# Shaping a nanobody against a loop-rich face of glutathione peroxidase

This site on glutathione peroxidase posed a problem of mixed chemistry. Its loops displayed aliphatic and aromatic side chains beside a lysine, while a nearby helix carried an aspartate. A binder had to cover greasy surface while accommodating charges and backbone polar groups.

Target sequence: MSSDVPESFYDLKPLDKKSQQFDFHQLEGKVVLVVNVASKCGFTPQYKGLEELYKTYHDQGLEILGFPCNQFGRQEPGTDEEIASFCTLNYGVTFPVLKKIDVNGDHADPVYKFLKSKKAGILGFRGIKWNFEKFIIDKQGNVFQRYSSMSTPETLDADIAKLLA

Starting nanobody (VHH): QVQLVESGGGLVQAGGSLRLSCAASGFTSSIIGMAWFRRAPGKEREFVAAIDMVPDRTFYTDSVKGRFTISRDHAKNTVSLQMNSLRPEDTAVYYCAAEALIKTTGRTKRYWGQGTRVTVSA

Co-folded model of the target and the binder:
């Protein structure tokens, strides 16, 4: 690989839905939940649980970042504007949903190259396996834990509360 | 109470075939992936093949691609490994593994079977 992934989570600068940099330095001191999402997935109802965590913990220092991704069954084909409208209209999402990206392969976004390098998934696999995998990053920028698509947002509550304490 | 029981190991000539089975029982948590690992004499346990439960996708280490096939039986909660074109270097103890979701934490736990011995003679 001819390019480097930053060593710090806070040096990451993915694009928002308007293709402007979302500088992760603004996340210092926060607990961050990163999720690859899709609007046409059987797990799409998880948006509701993610929004409930956001409402509960945002004022205490939780940030949630949704990254739309079309790599799993082509379940996120829409434009960034259509994706954002879908999230708001159908699930009342108020946390940031950023620009659609790849999470696997040579063109994977640096955010996901970083996250995968820090935590393996089930059975030791590092690649993202499906929609709605979750990563929690602690207040110091360390990847605390990775959760499979089958882990509902509600089950992450205890880890989030602990890390915010 | 949680058990993974392997079967189907044995002695086979090079070029031959074997089918391993692994039956899972006693799980109160959802199994979300199953895999086969192997340990050759003097070596560390290594990945062979895996099958995700959602979606139903398969993965293989390079040395077994095209020769081994992992599959599952949803009704019996079993996973199988069909091993064709066996080579002496496939000689190992083969272990079944399962990853189960812990609903209270969203984390997973890996469970291991006892292993079944496969010997491939020249």
């Amino acid at each position: 690989m001819s390019s480097d992934v930053p060593e710090s989570f806070y040096d990451l600068k993915p694009l928002d839905k308007k293709s402007q940099q979302f500088d992760f330095h603004q996340l210092e001191g926060k607990v961050v939940l990163v999720v690859n999402v899709a609007s046409k997935c059987g797990f799409t109802p998880q948006y509701k649980g993610l929004e409930e965590l956001y409402k509960t913990y945002h004022d205490q220092g939780l940030e949630i970042l949704g990254f739309p991704c079309n790599q799993f069954g082509r379940q996120e084909p829409g434009t960034d504007e259509e994706i954002a409208s879908f999230c708001t209209l159908n699930y009342g999402v108020t946390f940031p949903v950023l620009k659609k990206i790849d999470v696997n392969g040579d063109h994977a976004d640096p955010v996901y190259k970083f996250l995968k390098s820090k935590k393996a998934g089930i059975l030791g696999f590092r690649g993202i396996k499906w929609n709605f995998e979750k990563f929690i990053i602690d207040k110091q920028g360390n990847v605390f834990q990775r959760y499979s698509s089958m882990s509902t947002p509600e089950t992450l509550d205890a880890d989030i509360a602990k890390l915010l304490a | 109470q949680v058990q993974l029981v392997e079967s189907g190991g044995g002695l086979v000539q090079a070029g031959g075939s074997l089918r391993l089975s692994c039956a899972a029982s006693g799980f109160t948590s959802s199994i979300i992936g199953m895999a086969w690992f192997r340990r050759a004499p003097g070596k560390e346990r290594e990945f062979v093949a895996a099958i995700d439960m959602v979606p139903d996708r398969t993965f293989y280490t390079d040395s077994v691609k095209g020769r081994f096939t992992i599959s599952r039986d949803h009704a019996k909660n079993t996973v199988s490994l069909q091993m064709n074109s066996l080579r002496p270097e496939d000689t190992a103890v083969y272990y079944c593994a399962a990853e189960a979701l812990i609903k209270t934490t969203g984390r997973t736990k890996r469970y291991w079977g006892q292993g079944t011995r496969v010997t491939v003679s020249a």

All structures were computed, and every verdict on binding was a prediction from a modeled interface, not a measurement. Numbering runs sequentially along each chain, not by an antibody scheme, and all swaps were in the binder.

## 1. Met34 to Phe, Arg107 to Lys

Met34 in CDR1 grazed target Leu123. Arg107 in CDR3 lay against target Phe144 and Gln145 and formed a salt bridge with Asp159. The mutant scored far below the starting design. It had no reliable docked arrangement, and neither swap could be blamed alone.

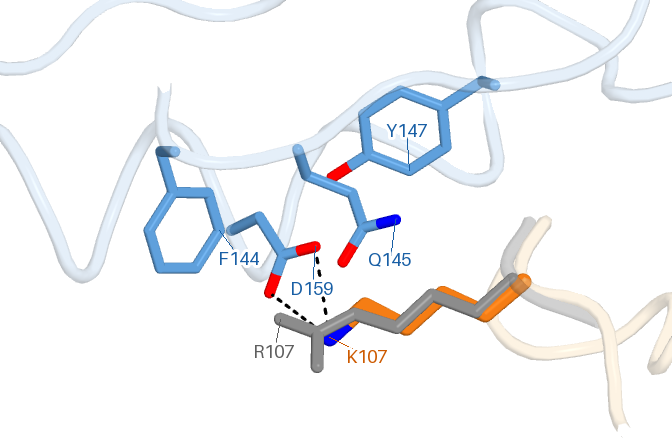
Arg107 to Lys near target Phe144, Gln145 and Asp159, with the old side chain gray, the new one orange and target residues blue. Only one of the repeated predictions is pictured each time, with dashes for its possible hydrogen bonds; the text follows the consensus of the predictions, so the two can differ.

## 2. Pro55 to Ser, Arg57 to Lys

In CDR2, Pro55 rested on target Trp130, while Arg57 lay along target Lys129 and hydrogen-bonded to its backbone. These swaps were predicted to impair binding. Ser55 made only glancing contacts, Lys57 held none steadily, and binder Asp52 lost its salt bridge to target Lys129. The loop probably loosened because nothing replaced those interactions.

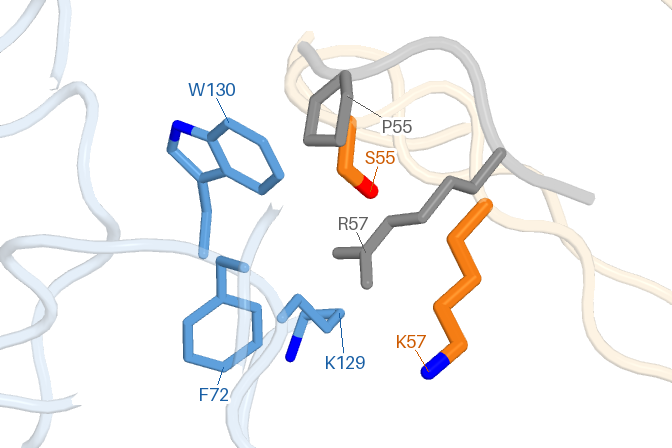
Pro55 to Ser and Arg57 to Lys near target Phe72, Lys129 and Trp130.

## 3. Arg57 to Asn, Arg110 to Glu

This mutant replaced Arg57, the partner of target Lys129, and CDR3's Arg110, which leaned on target Leu123. By the model, it was far less likely to bind than the start. No dependable pose emerged to separate the effects of shorter side chains and lost positive charge.

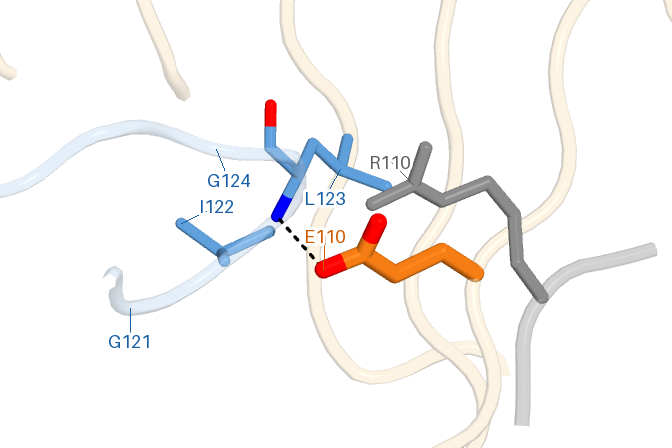
Arg110 to Glu beside target Gly121 through Gly124.

## 4. Val54 to Ile, Glu99 to Ser

Val54 in CDR2 touched target Met150. Glu99 in CDR3 nestled against target Ile122 and Leu123, hydrogen-bonding to the latter's backbone. The pair scored far below the start and could not be placed reliably. Serine may have been too short to reach that backbone, although the bulkier Ile54 could also have contributed.

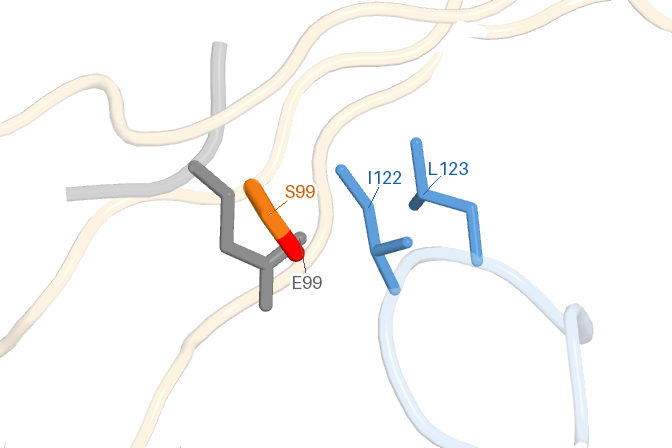
Glu99 to Ser beside target Ile122 and Leu123.

## 5. Arg107 to Lys

Here only Arg107 changed, at its contact with target Phe144, Gln145 and Asp159. The swap was predicted to impair binding, though less severely than when paired with Phe34. The pose was uncertain. Since lysine kept the charge, arginine's reach and flat guanidinium group, suited to both stacking and carboxylate pairing, probably mattered.

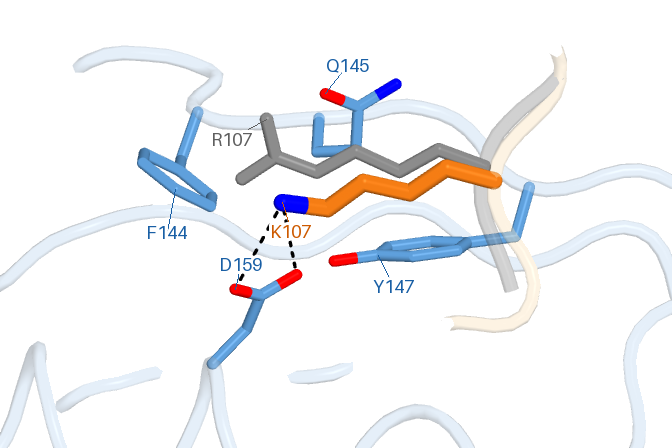
Arg107 to Lys with target Phe144, Gln145, Tyr147 and Asp159.

## 6. Ile32 to Trp, Ala97 to Arg

Ile32 in CDR1 sat against target Ile122 and Met150, and Ala97 in CDR3 brushed target Leu123. The model judged this mutant far less likely to bind than the start and found no convincing placement. Both swaps added considerable bulk, so crowding at either position was plausible.

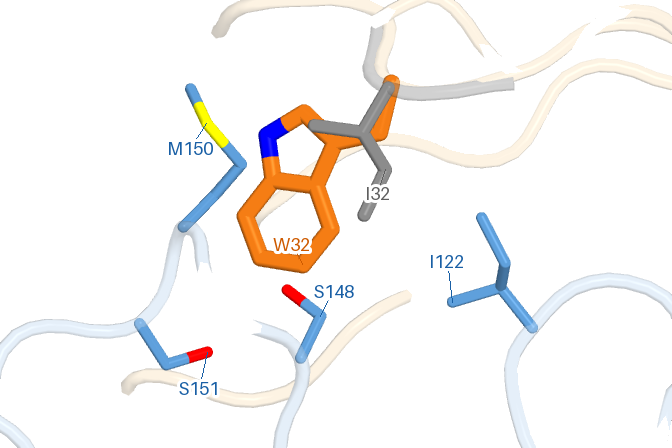
Ile32 to Trp, overlaid on the earlier design's pose, near target Ile122 and Met150.

## 7. Arg110 to Glu

Arg110, which flanked target Leu123, was now swapped alone. The mutant scored below the start, which remained the best design so far. Its pose was unresolved, but glutamate may have covered the leucine poorly or repelled binder Glu99. The larger drop in mutant 3 suggested that Asn57 had added a cost in that setting.

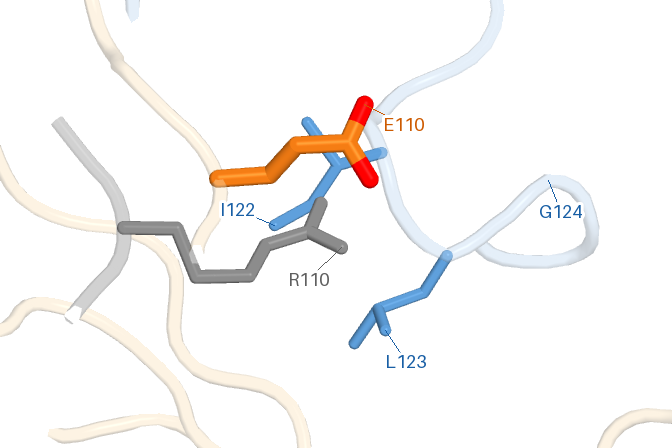
Arg110 to Glu near target Ile122, Leu123 and Gly124.

## 8. Phe59 to Pro

Phe59 in CDR2 lay against target Phe125 and Lys129. Proline was predicted to improve binding, and this mutant became the best design so far.

Pro59 had no stable target contact, but binder Met53 now reached target Ile122, Leu123 and Phe125. Meanwhile, binder Ala50 left target Phe125, binder Val54 left target Met150, and the binder's Asp52 salt bridge disappeared. Proline restricts the backbone, so the benefit probably came from reshaping CDR2.

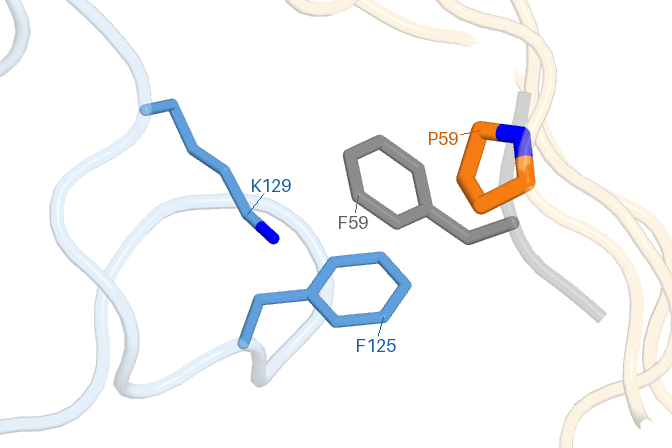
Phe59 to Pro beside target Phe125 and Lys129.

## 9. Met53 to Tyr, Thr105 to Leu

In the Pro59 design, Met53 contacted target Ile122, Leu123, Phe125 and Lys129, while CDR3's Thr105 skimmed target Tyr147, Thr155 and Asp159. The mutant scored below that design and was dropped.

Tyr53 made no lasting contact, and Leu105 stayed peripheral. Binder Ala50 and Pro59 met target Phe125, and binder Val54 shifted from target Lys129 to Met150. A rigid ring may not have fitted where flexible methionine had, though neither swap was isolated.

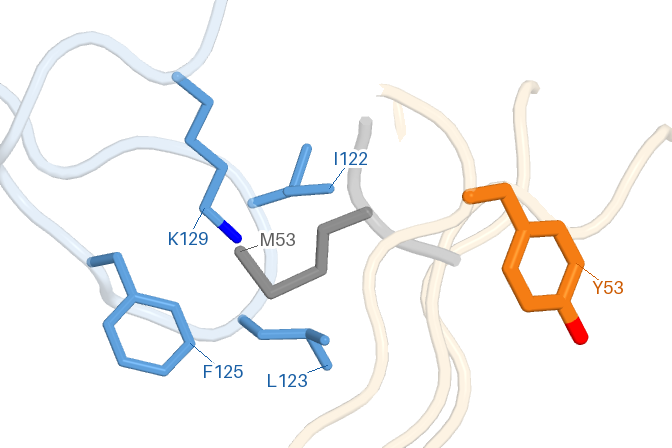
Met53 to Tyr with target Ile122, Leu123, Phe125 and Lys129.

## 10. Thr105 to His, Gly106 to Leu

Next to the lightly engaged Thr105, the backbone of Gly106 hydrogen-bonded to target Ser151. Swapping both was predicted to impair binding severely relative to the Pro59 design. No trustworthy pose remained. Glycine may have allowed a turn or close approach that leucine could not, although His105 might have shared the blame.

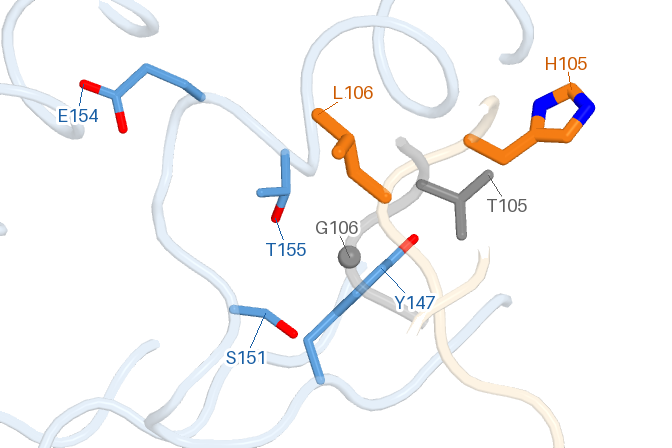
Thr105 to His and Gly106 to Leu near target Tyr147, Ser151 and Thr155.

## 11. Asp52 to Ile, Pro55 to Gly

In the Pro59 design, Asp52 lacked a steady target partner, while Pro55 still rested on target Trp130. This mutant was more likely to bind, by the model, and both swaps were kept.

Ile52 settled against target Phe125 and Lys129, while Gly55 only brushed target Trp130. Binder Ala50 and Pro59 engaged target Phe125, and binder Val54 reached target Phe43, as binder Met53 withdrew from target Ile122, Leu123 and Phe125. Isoleucine plausibly suited the aromatic ring and lysine's hydrocarbon stem better than an idle carboxylate, and glycine may have helped the loop adjust.

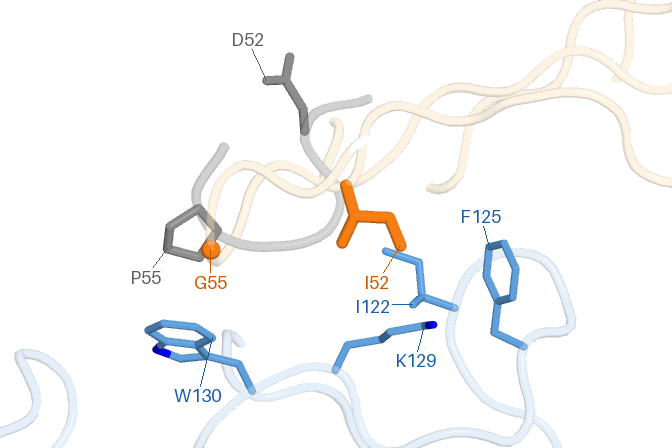
Asp52 to Ile and Pro55 to Gly with target Phe125, Lys129 and Trp130.

## 12. Val54 to Ala, Arg57 to Asn

Val54 now touched target Phe43 and Trp130, while Arg57 merely skirted target Phe72, Lys129 and Trp130. The mutant scored above the best design so far and replaced it.

Ala54 kept both aromatic contacts, and Asn57 grazed target Lys129. Binder Ile52 gained target Ile122, while binder Leu101 lost target Met150. Smaller side chains may have let CDR2 seat better, and Arg57, unlike in mutants 2 and 3, had no hydrogen bond left to lose.

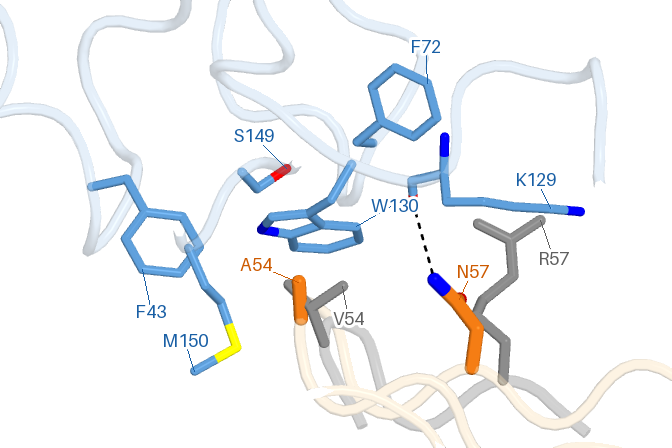
Val54 to Ala and Arg57 to Asn near target Phe43, Lys129 and Trp130.

## 13. Met34 to Tyr, Gly106 to Leu

Met34 lay at the fringe of target Leu123, and Gly106 retained its bond to target Ser151. By the model, this pair was far less likely to bind than mutant 12. It gave no credible pose. A second large drop involving Leu106 pointed toward a need for glycine, though Tyr34 might have disturbed the nanobody's core.

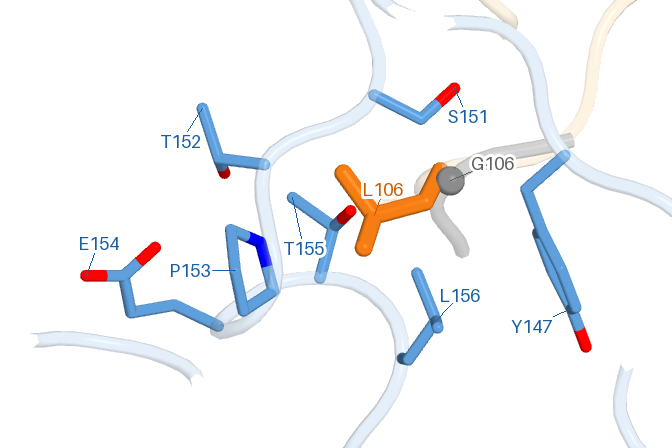
Gly106 to Leu, overlaid on the earlier design's pose, near target Tyr147 and Ser151 through Leu156.

## 14. Met53 to Ile, Arg110 to Leu

Met53 by now only brushed target Met150, whereas Arg110 still pressed on target Leu123. The result scored below mutant 12. Ile53 made fuller contact with target Met150, but Leu110 scarcely reached target Leu123, and binder Glu99 lost its packing there too. Uncovering that leucine probably outweighed the gain.

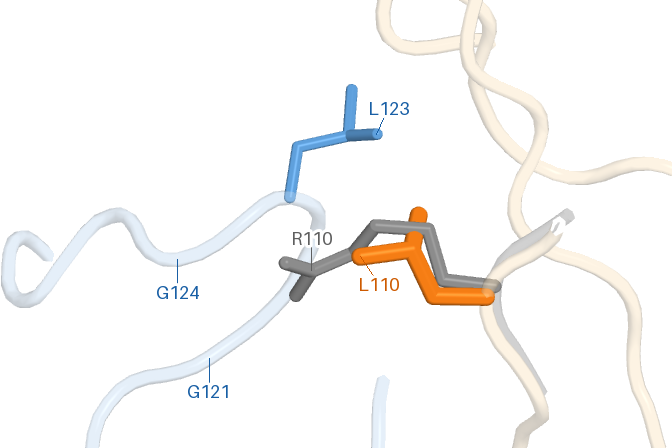
Arg110 to Leu beside target Gly121, Leu123 and Gly124.

## 15. Asn57 to Asp, Gly106 to Glu

Asn57 lightly touched target Lys129, and Gly106 held target Ser151 through its backbone. These swaps were predicted to impair binding greatly compared with mutant 12. Without a reliable pose, contacts could not explain the drop, but losing glycine or adding negative charge could have caused it.

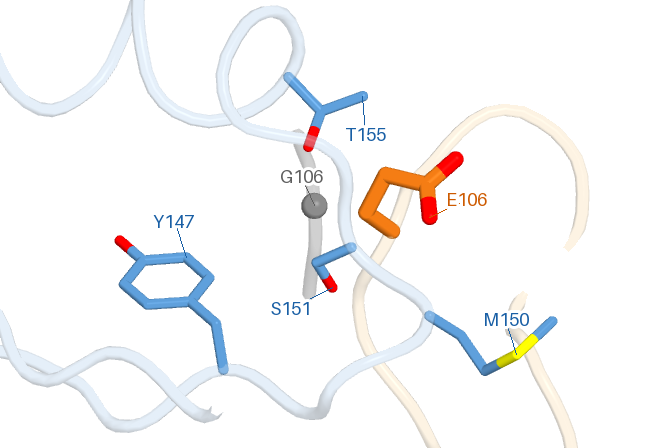
Gly106 to Glu near target Tyr147, Met150, Ser151 and Thr155.

## What the predictions favored

Mutant 12 was the best overall and scored far above the start, with a confidently modeled interface. It carried Asp52 to Ile, Val54 to Ala, Pro55 to Gly, Arg57 to Asn and Phe59 to Pro, all in CDR2.

Final sequence: QVQLVESGGGLVQAGGSLRLSCAASGFTSSIIGMAWFRRAPGKEREFVAAIIMAGDNTPYTDSVKGRFTISRDHAKNTVSLQMNSLRPEDTAVYYCAAEALIKTTGRTKRYWGQGTRVTVSA

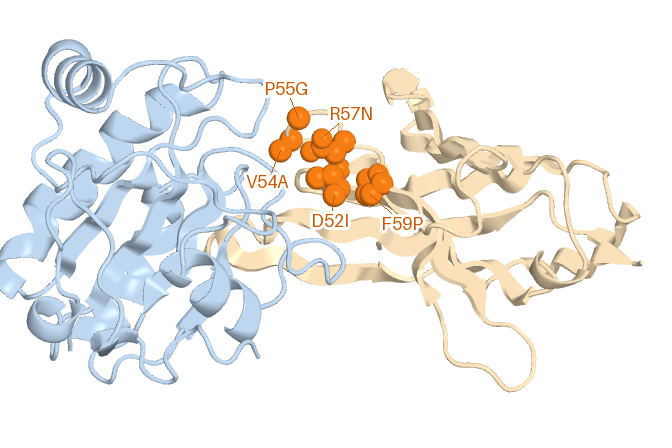
The final complex, with the target pale blue, the binder pale orange and side chains changed from the start as orange spheres.

The predictions favored nonpolar cover for the target's loops. Binder Ile32 met target Ile122 and Met150, binder Ala35 met target Leu123, and binder Phe47, Ala50, Ile52 and Pro59 gathered around target Phe125. A small alanine at binder position 54 sufficed against target Phe43 and Trp130. Of the retained swaps, only Pro59 was shown to help by itself.

In CDR3, the model preferred the original residues: Glu99 bonding to the backbone of target Leu123, Arg110 covering that leucine, Gly106 approaching target Ser151, and Arg107 pairing with target Asp159. Single swaps argued against Lys107 and Glu110 in the binder. Paired swaps warned, less conclusively, against shortening its position 99, replacing its Gly106, or adding bulk at its positions 32, 34, 53 and 97. Overall, the predictions favored compact, uncharged side chains in CDR2 alongside an intact set of polar anchors in CDR3.